# Side-chain replacements in a minibinder against a Chloroflexota prolyl isomerase

This site posed a problem of mixed chemistry. Aromatic and aliphatic side chains lay among charged and amide groups, so a binder had to cover nonpolar surface while accommodating polar neighbors. The target was a peptidyl-prolyl cis-trans isomerase from Chloroflexota, possibly a single domain of the protein. All structures and binding outcomes below were computed, and none was measured experimentally.

Target sequence: MHACLSQLKTTPTPTAGSANPPALTGTPVNLSGGLQYYDVRVGCGPAAQSGSNVSLEYTSWLKRRGKKFDSSYDRQGQPLTFQLGQGKVIPGFDQGLDGMKQGGERIIIIPPALGYGAQANGPIPANSVLIFDVVMGSIS

Starting binder sequence: DDELLEKLESLDRMPDAEAFMRIMFLGYQFVQDVREKGLKSEAERKRFKERYRRLKRAMRKLIRRIGGEDPQMKRNIKRAIDTMKRVVYRSEQ

Predicted starting complex, target first:
């Protein structure tokens, strides 16, 4: 067994969906449209790509004031599952997950154009920049 | 409560992907509100159960709108409904 598989067996059980966004370290990878990400941990095995079925945990915050607005950890840790790159989720999430590997953790900074855009919806103001912390589970 | 109705009505005017992400957020807010306030009185229980029913109705509407084309997304929404149900109908506090 490779060291990578041992890392995957270590449960990445962060404290349930932290109220505060994680500290960012290093230089982000810049993608099209102002999308950015930071790899906290690179996983193992095949990378997720368009068409992959992914299963993941996430927590999300508004960049402004760092206000948490969603987390799969607060739904009994039930992972979110969907087919990547097929427009099943907001574009920045769909695009920011590309290339992640199983067991990896990535922070994705989503500009409004790739997120919820100009339309406010309750506590998510118009033109919000979003922060997602994603732990990738299975990829198939 | 009237604010929730406006949020739920706005979902009908969104693309499926945006509506999905927003409904998951509204489900999260419900769970957090129940956990924070607790279910200590009959009035609170009744109010949260009504809010749960409205959210569930909107989530089931979204399941029908997604159709039979995406069983994973339907499952995501059904799991969110189940989580809300578990916290609002938990009899032991």
């Amino acid at each position: 067994m490779h060291a990578c598989l041992s890392q995957l067996k270590t449960t990445p059980t962060p404290t349930a969906g932290s109220a505060n966004p994680p500290a960012l370290t290093g230089t982000p990878v810049n993608l099209s449209g102002g999308l950015q990400y930071y790899d906290v941990r690179v996983g193992c095995g095949p990378a997720a790509q368009s068409g992959s079925n992914v299963s993941l945990e996430y927590t999300s915050w508004l960049k402004r004031r760092g206000k948490k607005f969603d987390s799969s950890y607060d739904r009994q840790g039930q992972p979110l599952t969907f087919q990547l790159g097929q427009g099943k989720v907001i574009p920045g999430f769909d695009q920011g997950l590309d290339g992640m590997k199983q067991g990896g953790e990535r922070i994705i900074i989503i500009p409004p154009a790739l997120g919820y855009g100009a339309q406010a919806n309750g506590p998510i103001p118009a033109n919000s920049v979003l922060i997602f912390d994603v732990v990738m589970g299975s990829i198939s | 409560d009237d604010e929730l109705l406006e949020k739920l009505e706005s979902l009908d005017r969104m693309p499926d992907a945006e509506a999905f992400m927003r409904i998951m957020f509204l489900g999260y807010q419900f769970v957090q509100d129940v956990r924070e306030k607790g279910l200590k009185s009959e009035a609170e229980r009744k109010r949260f159960k009504e809010r749960y029913r409205r959210l569930k109705r909107a989530m089931r509407k979204l399941i029908r709108r997604i159709g039979g084309e995406d069983p994973q997304m339907k499952r995501n929404i059904k799991r969110a409904i189940d989580t809300m149900k578990r916290v609002v109908y938990r009899s032991e506090q």

The 93-residue binder met the target mainly through its second and fourth helices. Each variant carried one replacement and was compared with the baseline, the best design up to that point.

## Arg35Glu

With Arg35Glu, the binder was predicted to bind worse. Arg35, on helix 2, had formed a salt bridge with target Asp74 and a hydrogen bond to its backbone. The variant could not be placed with confidence. Glutamate presumably turned an attraction into a repulsion between carboxylates.

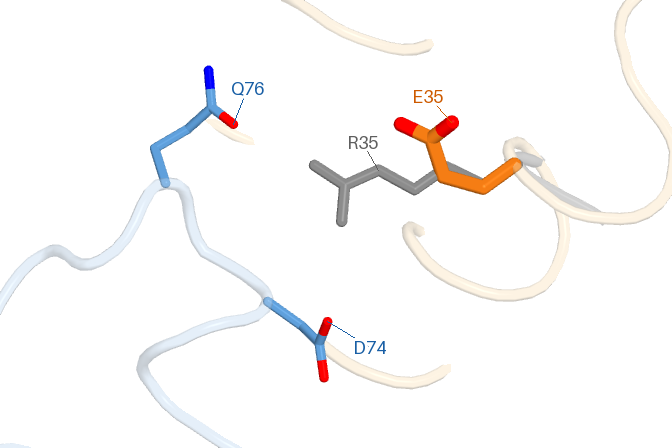
Arg35Glu laid onto the baseline pose near target Asp74 and Gln76, with the old side chain gray, the new one orange and target residues blue. Each close-up shows one of several predicted models, with close polar atoms joined by dashes; the discussion ignores those that don't recur across predictions.

## Arg22His

All told, the Arg22His variant bound more weakly in the prediction. Arg22, on helix 2, had rested against target Tyr116 and Asn121 and hydrogen-bonded to the backbone of Gln119. No reliable pose emerged with histidine, whose short, rigid side chain may have been unable to follow the same surface.

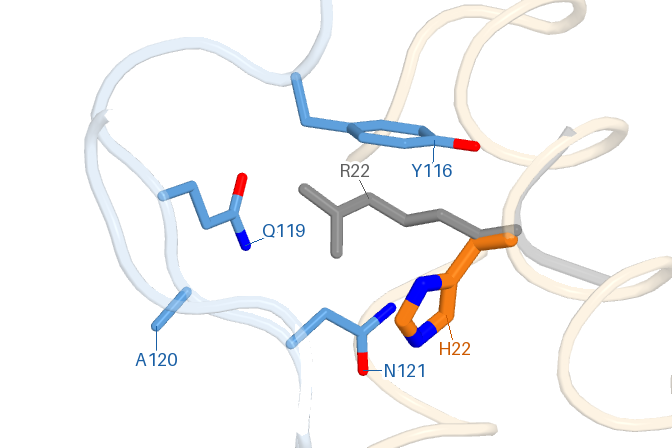
Arg22His laid onto the baseline pose near target Tyr116, Gln119 and Asn121.

## Glu18Trp

For Glu18Trp, predicted affinity fell. Glu18, on helix 2, had lain against target Tyr116. Although tryptophan can pair well with an aromatic neighbor, the modelled complex became uncertain, perhaps because the indole was too bulky beside this target loop.

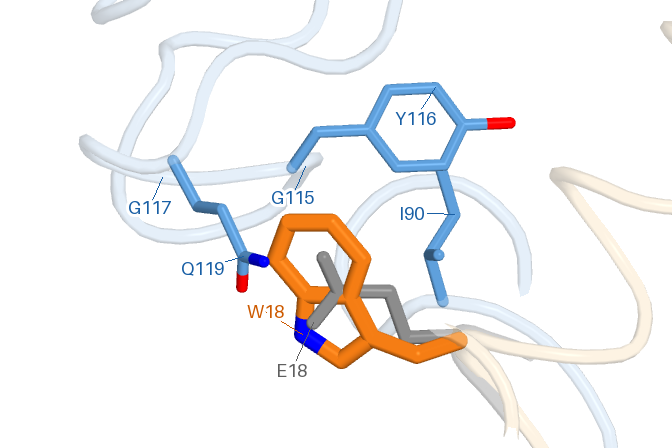
Glu18Trp superimposed on the baseline pose near target Ile90, Gly115 and Tyr116.

## Arg22Met

Arg22Met behaved in the model as a greatly improved binder and became the baseline. Methionine kept the contact with target Tyr116 and added a backbone hydrogen bond to it, giving up those with Asn121 and Gln119. Elsewhere, binder Met21 left target Tyr116, Arg35 lost its salt bridge, and binder Asp70 packed less closely on target Lys88.

The contacts alone did not explain so large a gain. Methionine is flexible, unlike histidine, and uncharged, unlike arginine, a combination that plausibly suited the surface around the tyrosine ring.

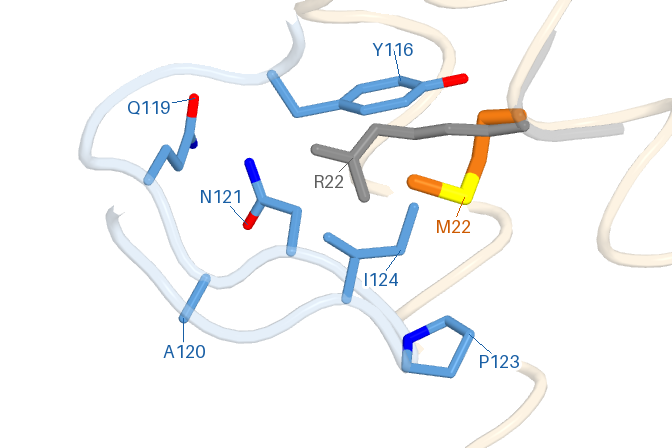
Arg22Met near target Tyr116, Asn121, Pro123 and Ile124.

## Phe25Ala

Following Phe25Ala, the target was expected to be bound better, and the replacement was carried forward. Phe25, on helix 2, had contacted target Phe69, Pro123 and Ile124, whereas alanine touched only target Asp70. The backbone hydrogen bond of binder Met22 also disappeared. An improvement despite lost nonpolar contact suggested that the phenyl ring had crowded the interface.

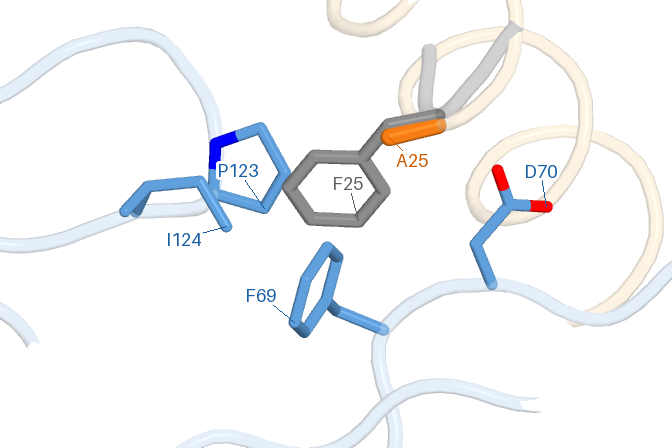
Phe25Ala near target Phe69, Asp70, Pro123 and Ile124.

## Asp70Gln

As for Asp70Gln, the binder ended up with far worse predicted binding. Binder Asp70, in the loop before helix 4, had formed a salt bridge with target Lys88. Glutamine still touched the lysine but could not pair with its charge. Binder Thr83 also lost target Arg75, and binder Arg86 lost target Gln76, suggesting that the ion pair helped to seat helix 4.

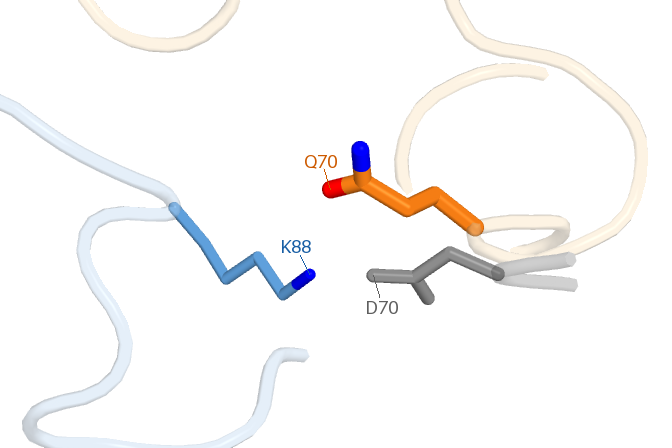
Binder Asp70Gln beside target Lys88.

## Gln72Lys

Overall, Gln72Lys was computed to bind the target more weakly. Gln72, on helix 4, had hydrogen-bonded to target Asn53 and lain against Thr81 and Phe82. Lysine preserved all of these, although binder Ala25 lost touch with target Asp70. The local contacts did not account for the decline; one possibility was the cost of partly burying a charge.

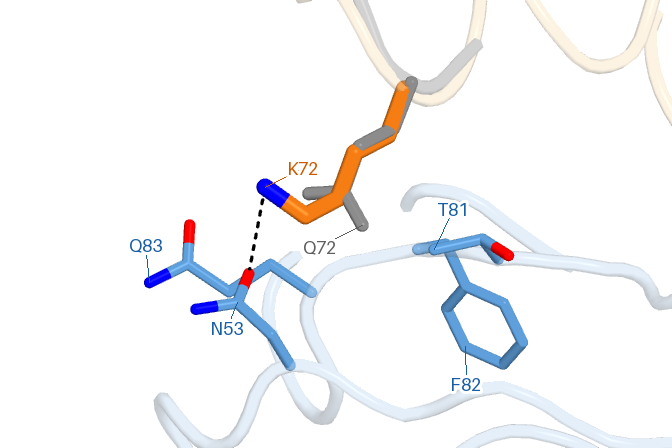
Gln72Lys near target Asn53, Thr81 and Phe82.

## Phe20Leu

Modelled affinity dropped for the Phe20Leu variant. Phe20, on helix 2, had covered target Leu80 and Val89, while leucine only grazed Lys88. The contact between binder Ala25 and target Asp70 was also lost. Leucine was evidently too small to span this patch, despite being hydrophobic.

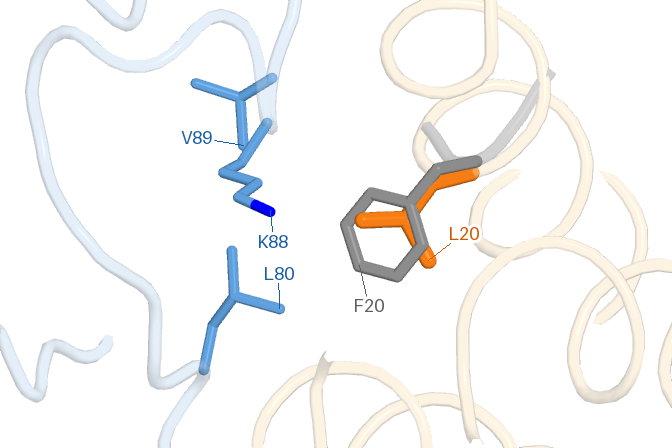
Phe20Leu near target Leu80, Lys88 and Val89.

## Asp82Trp

Asp82Trp was predicted to be roughly equivalent to the baseline and was not retained. Asp82, on helix 4, had only brushed target Gln76, and tryptophan made fuller contact with it. Laying a large ring against this polar side chain apparently offered little net benefit.

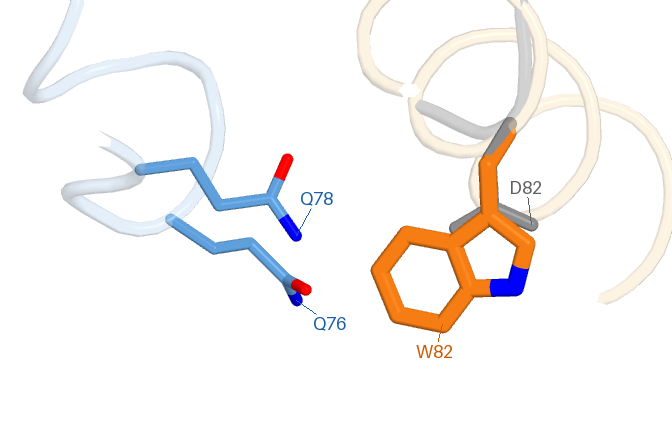
Asp82Trp near target Gln76 and Gln78.

## Tyr28His

After Tyr28His, the target was expected to be bound far worse. Tyr28, on helix 2, had lain across target Lys68, Phe69, Asp70 and Asp74. Histidine kept these partners except Lys68, and binder Met21 lost a contact with target Phe93. The smaller, more polar ring probably filled the site poorly and may have shifted neighboring packing.

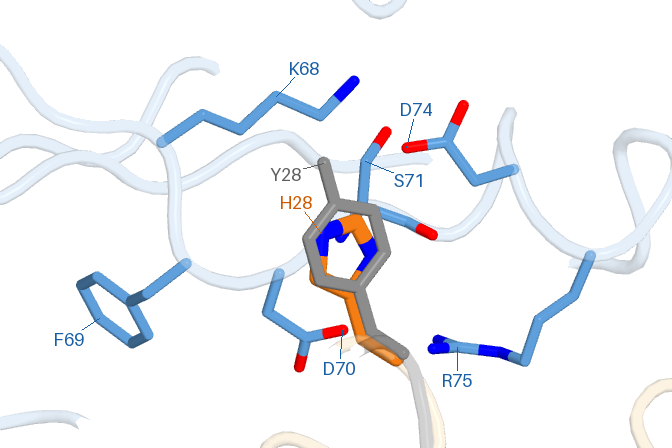
Tyr28His near target Lys68, Phe69, Asp70 and Asp74.

## Ala25Val

With Ala25Val, predicted binding ended up about as before, and alanine stayed. Valine kept the contact with target Asp70 and reached Phe69 and Pro123, while binder Met21 regained target Tyr116. The position thus seemed to accept a small branched residue without rewarding the extra contact.

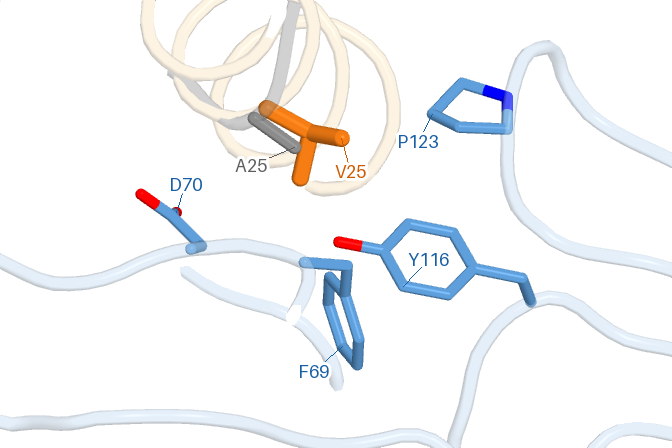
Ala25Val near target Phe69, Asp70, Tyr116 and Pro123.

## Arg79Ile

On balance, Arg79Ile bound more strongly in the model and became the baseline. Arg79, on helix 4, had contacted target Gln78 and hydrogen-bonded to the backbone of Pro79. Isoleucine gave up that bond but nestled against both Gln78 and target Arg75, and binder Asp82 gained a hydrogen bond to target Gln76. A nonpolar side chain may have suited the aliphatic stems of these residues while removing a positive charge near target Arg75.

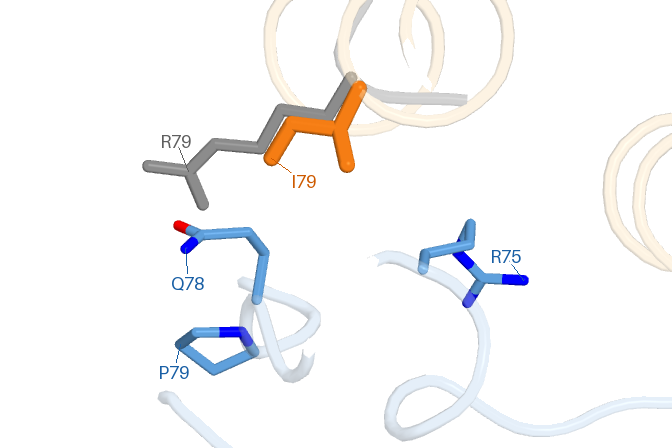
Arg79Ile near target Arg75, Gln78 and Pro79.

## Glu18Gln

For Glu18Gln, computed affinity stayed about level, and the replacement was not kept. Glutamine maintained the contact with target Tyr116 and added a hydrogen bond to the backbone of Gly115. Taken with the tryptophan result, this suggested that size mattered more than charge here.

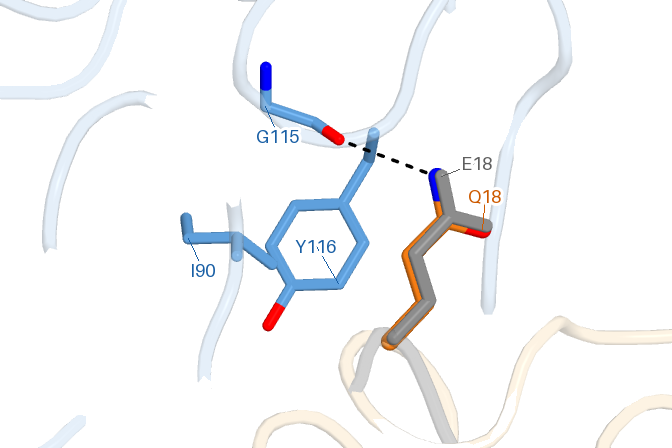
Glu18Gln near target Ile90, Gly115 and Tyr116.

## Tyr28Glu

Tyr28Glu behaved as a severely compromised binder in the prediction, and no dependable pose was obtained. The replacement removed the ring that had covered target Lys68 and Phe69. It also introduced a carboxylate where target Asp70 and Asp74 would probably repel it.

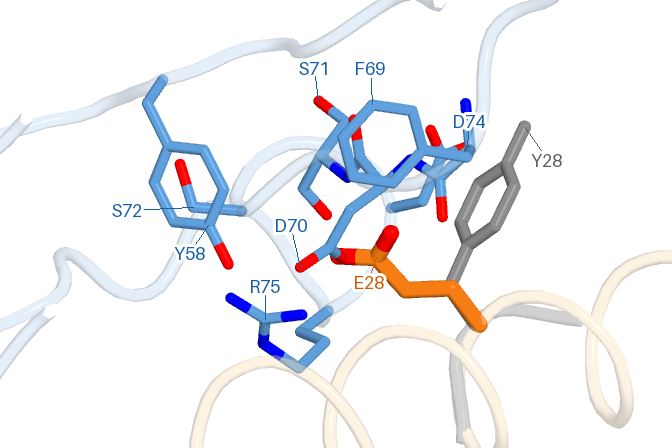
Tyr28Glu laid onto the baseline pose near target Phe69, Asp70, Asp74 and Arg75.

## Arg86Glu

Following Arg86Glu, the target was expected to be bound about as well as by the baseline, which was kept. Arg86, on helix 4, had touched and hydrogen-bonded to target Gln76. Glutamate scarcely reached it, and binder Asp82 lost its own bond to that residue. These peripheral bonds seemed to contribute little, perhaps because water could replace them.

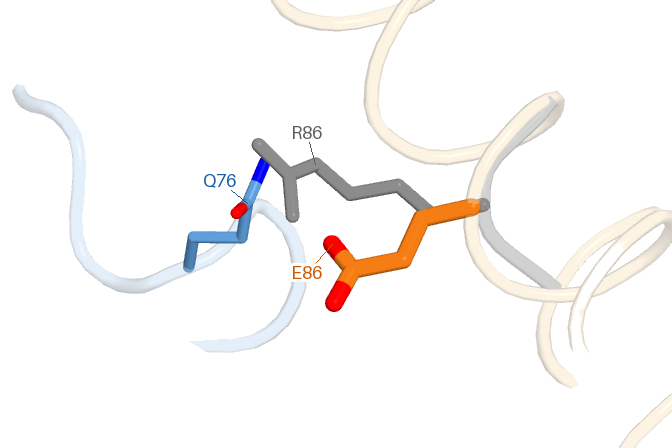
Arg86Glu beside target Gln76.

## Met73Leu

As for Met73Leu, modelled binding was essentially unchanged, and methionine remained. Both side chains lay against target Lys88 from helix 4, although binder Ile79 lost contact with target Arg75 in the variant. Either nonpolar residue appeared adequate against the hydrocarbon portion of the lysine.

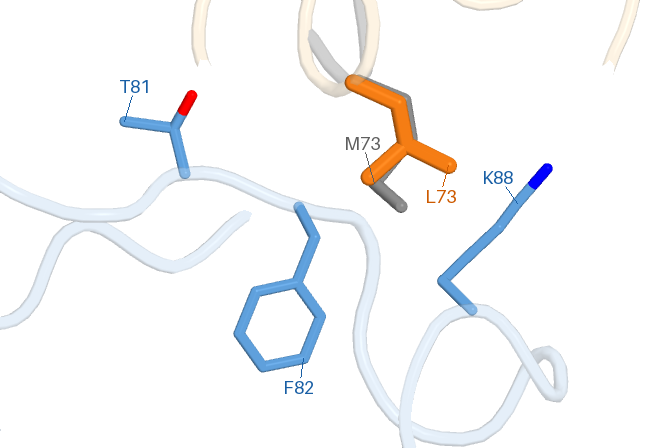
Met73Leu near target Thr81, Phe82 and Lys88.

## Tyr28Arg

All told, Tyr28Arg was predicted to bind far more weakly, and its position on the target was uncertain. Arginine could in principle have paired with target Asp70 or Asp74, but that possibility apparently did not compensate for losing the tyrosine ring against Lys68 and Phe69.

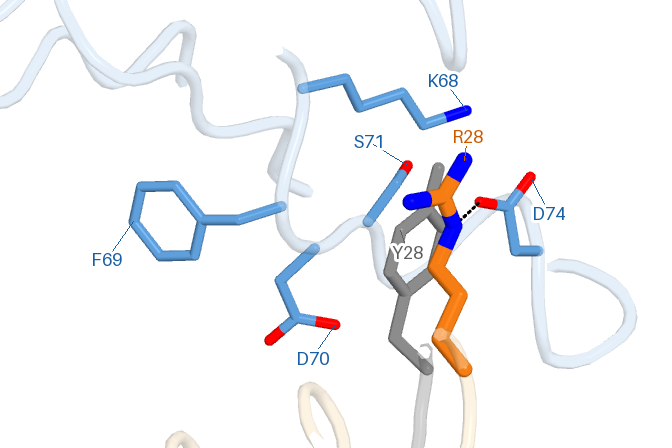
Tyr28Arg near target Lys68, Phe69, Asp70 and Asp74.

## Tyr28Lys

For Tyr28Lys, predicted affinity fell sharply, again without a trustworthy pose. Lysine offered a charge complementary to the target aspartates but no flat face for target Phe69. Since histidine and charges of both signs had all fared badly, the site most likely depended on the breadth and shape of tyrosine.

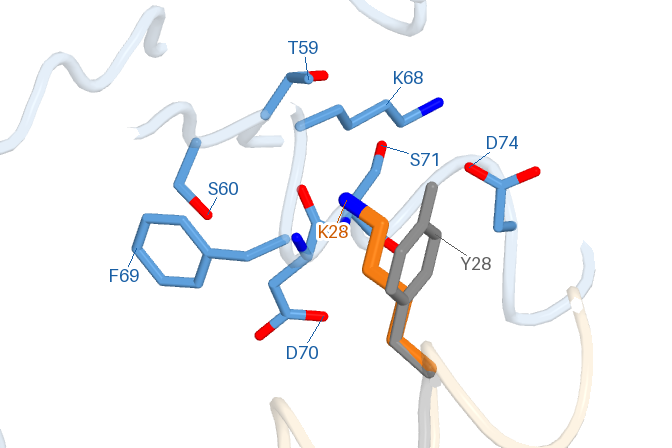
Tyr28Lys superimposed on the baseline pose near target Lys68, Phe69, Asp70 and Asp74.

## Final design

The best design combined Arg22Met, Phe25Ala and Arg79Ile. It was predicted to bind far better than the starting design, with a confidently modelled interface.

Final binder sequence: DDELLEKLESLDRMPDAEAFMMIMALGYQFVQDVREKGLKSEAERKRFKERYRRLKRAMRKLIRRIGGEDPQMKRNIKIAIDTMKRVVYRSEQ

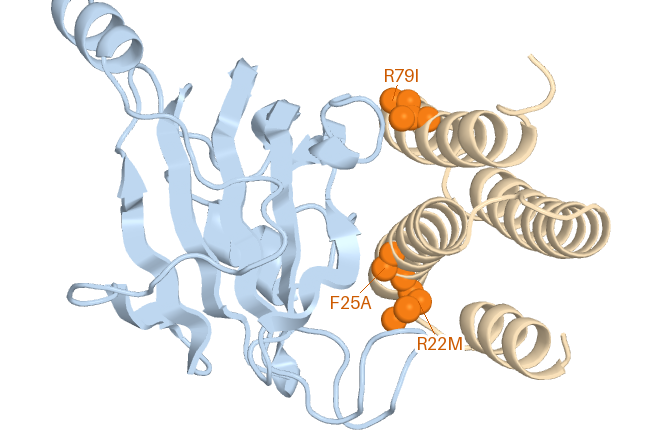
The final complex, with the target pale blue, the binder pale orange and the side chains that differ from the start as orange spheres.

In this complex, binder Met22 reached target Tyr116, Asn121, Pro123 and Ile124, the last two formerly contacted by Phe25. Binder Met21, which was never varied, lay among target Val89, Ile90, Phe93, Tyr116 and Phe132. The salt bridge from binder Arg35 to target Asp74 was present again.

## What the predictions favored at this site

On helix 2, the predictions favored large aromatic residues at binder positions 20 and 28: phenylalanine over target Leu80 and Val89, and tyrosine across target Lys68, Phe69, Asp70 and Asp74. Between them, they favored flexible, uncharged methionine at 22 and a small residue at 25. Binder Arg35 opposite target Asp74 and binder Asp70 opposite target Lys88 supplied complementary charges worth preserving. On helix 4, glutamine was preferred to lysine at 72, and isoleucine to arginine at 79.

The replacements tried at binder positions 73, 82 and 86 made little predicted difference, as did glutamine at 18, so an added contact alone was a poor guide. The changes to avoid were bulky rings at 18 or 25, histidine at 22, a smaller residue at 20, histidine or a charged residue at 28, and removal or reversal of the binder's charge in either salt bridge.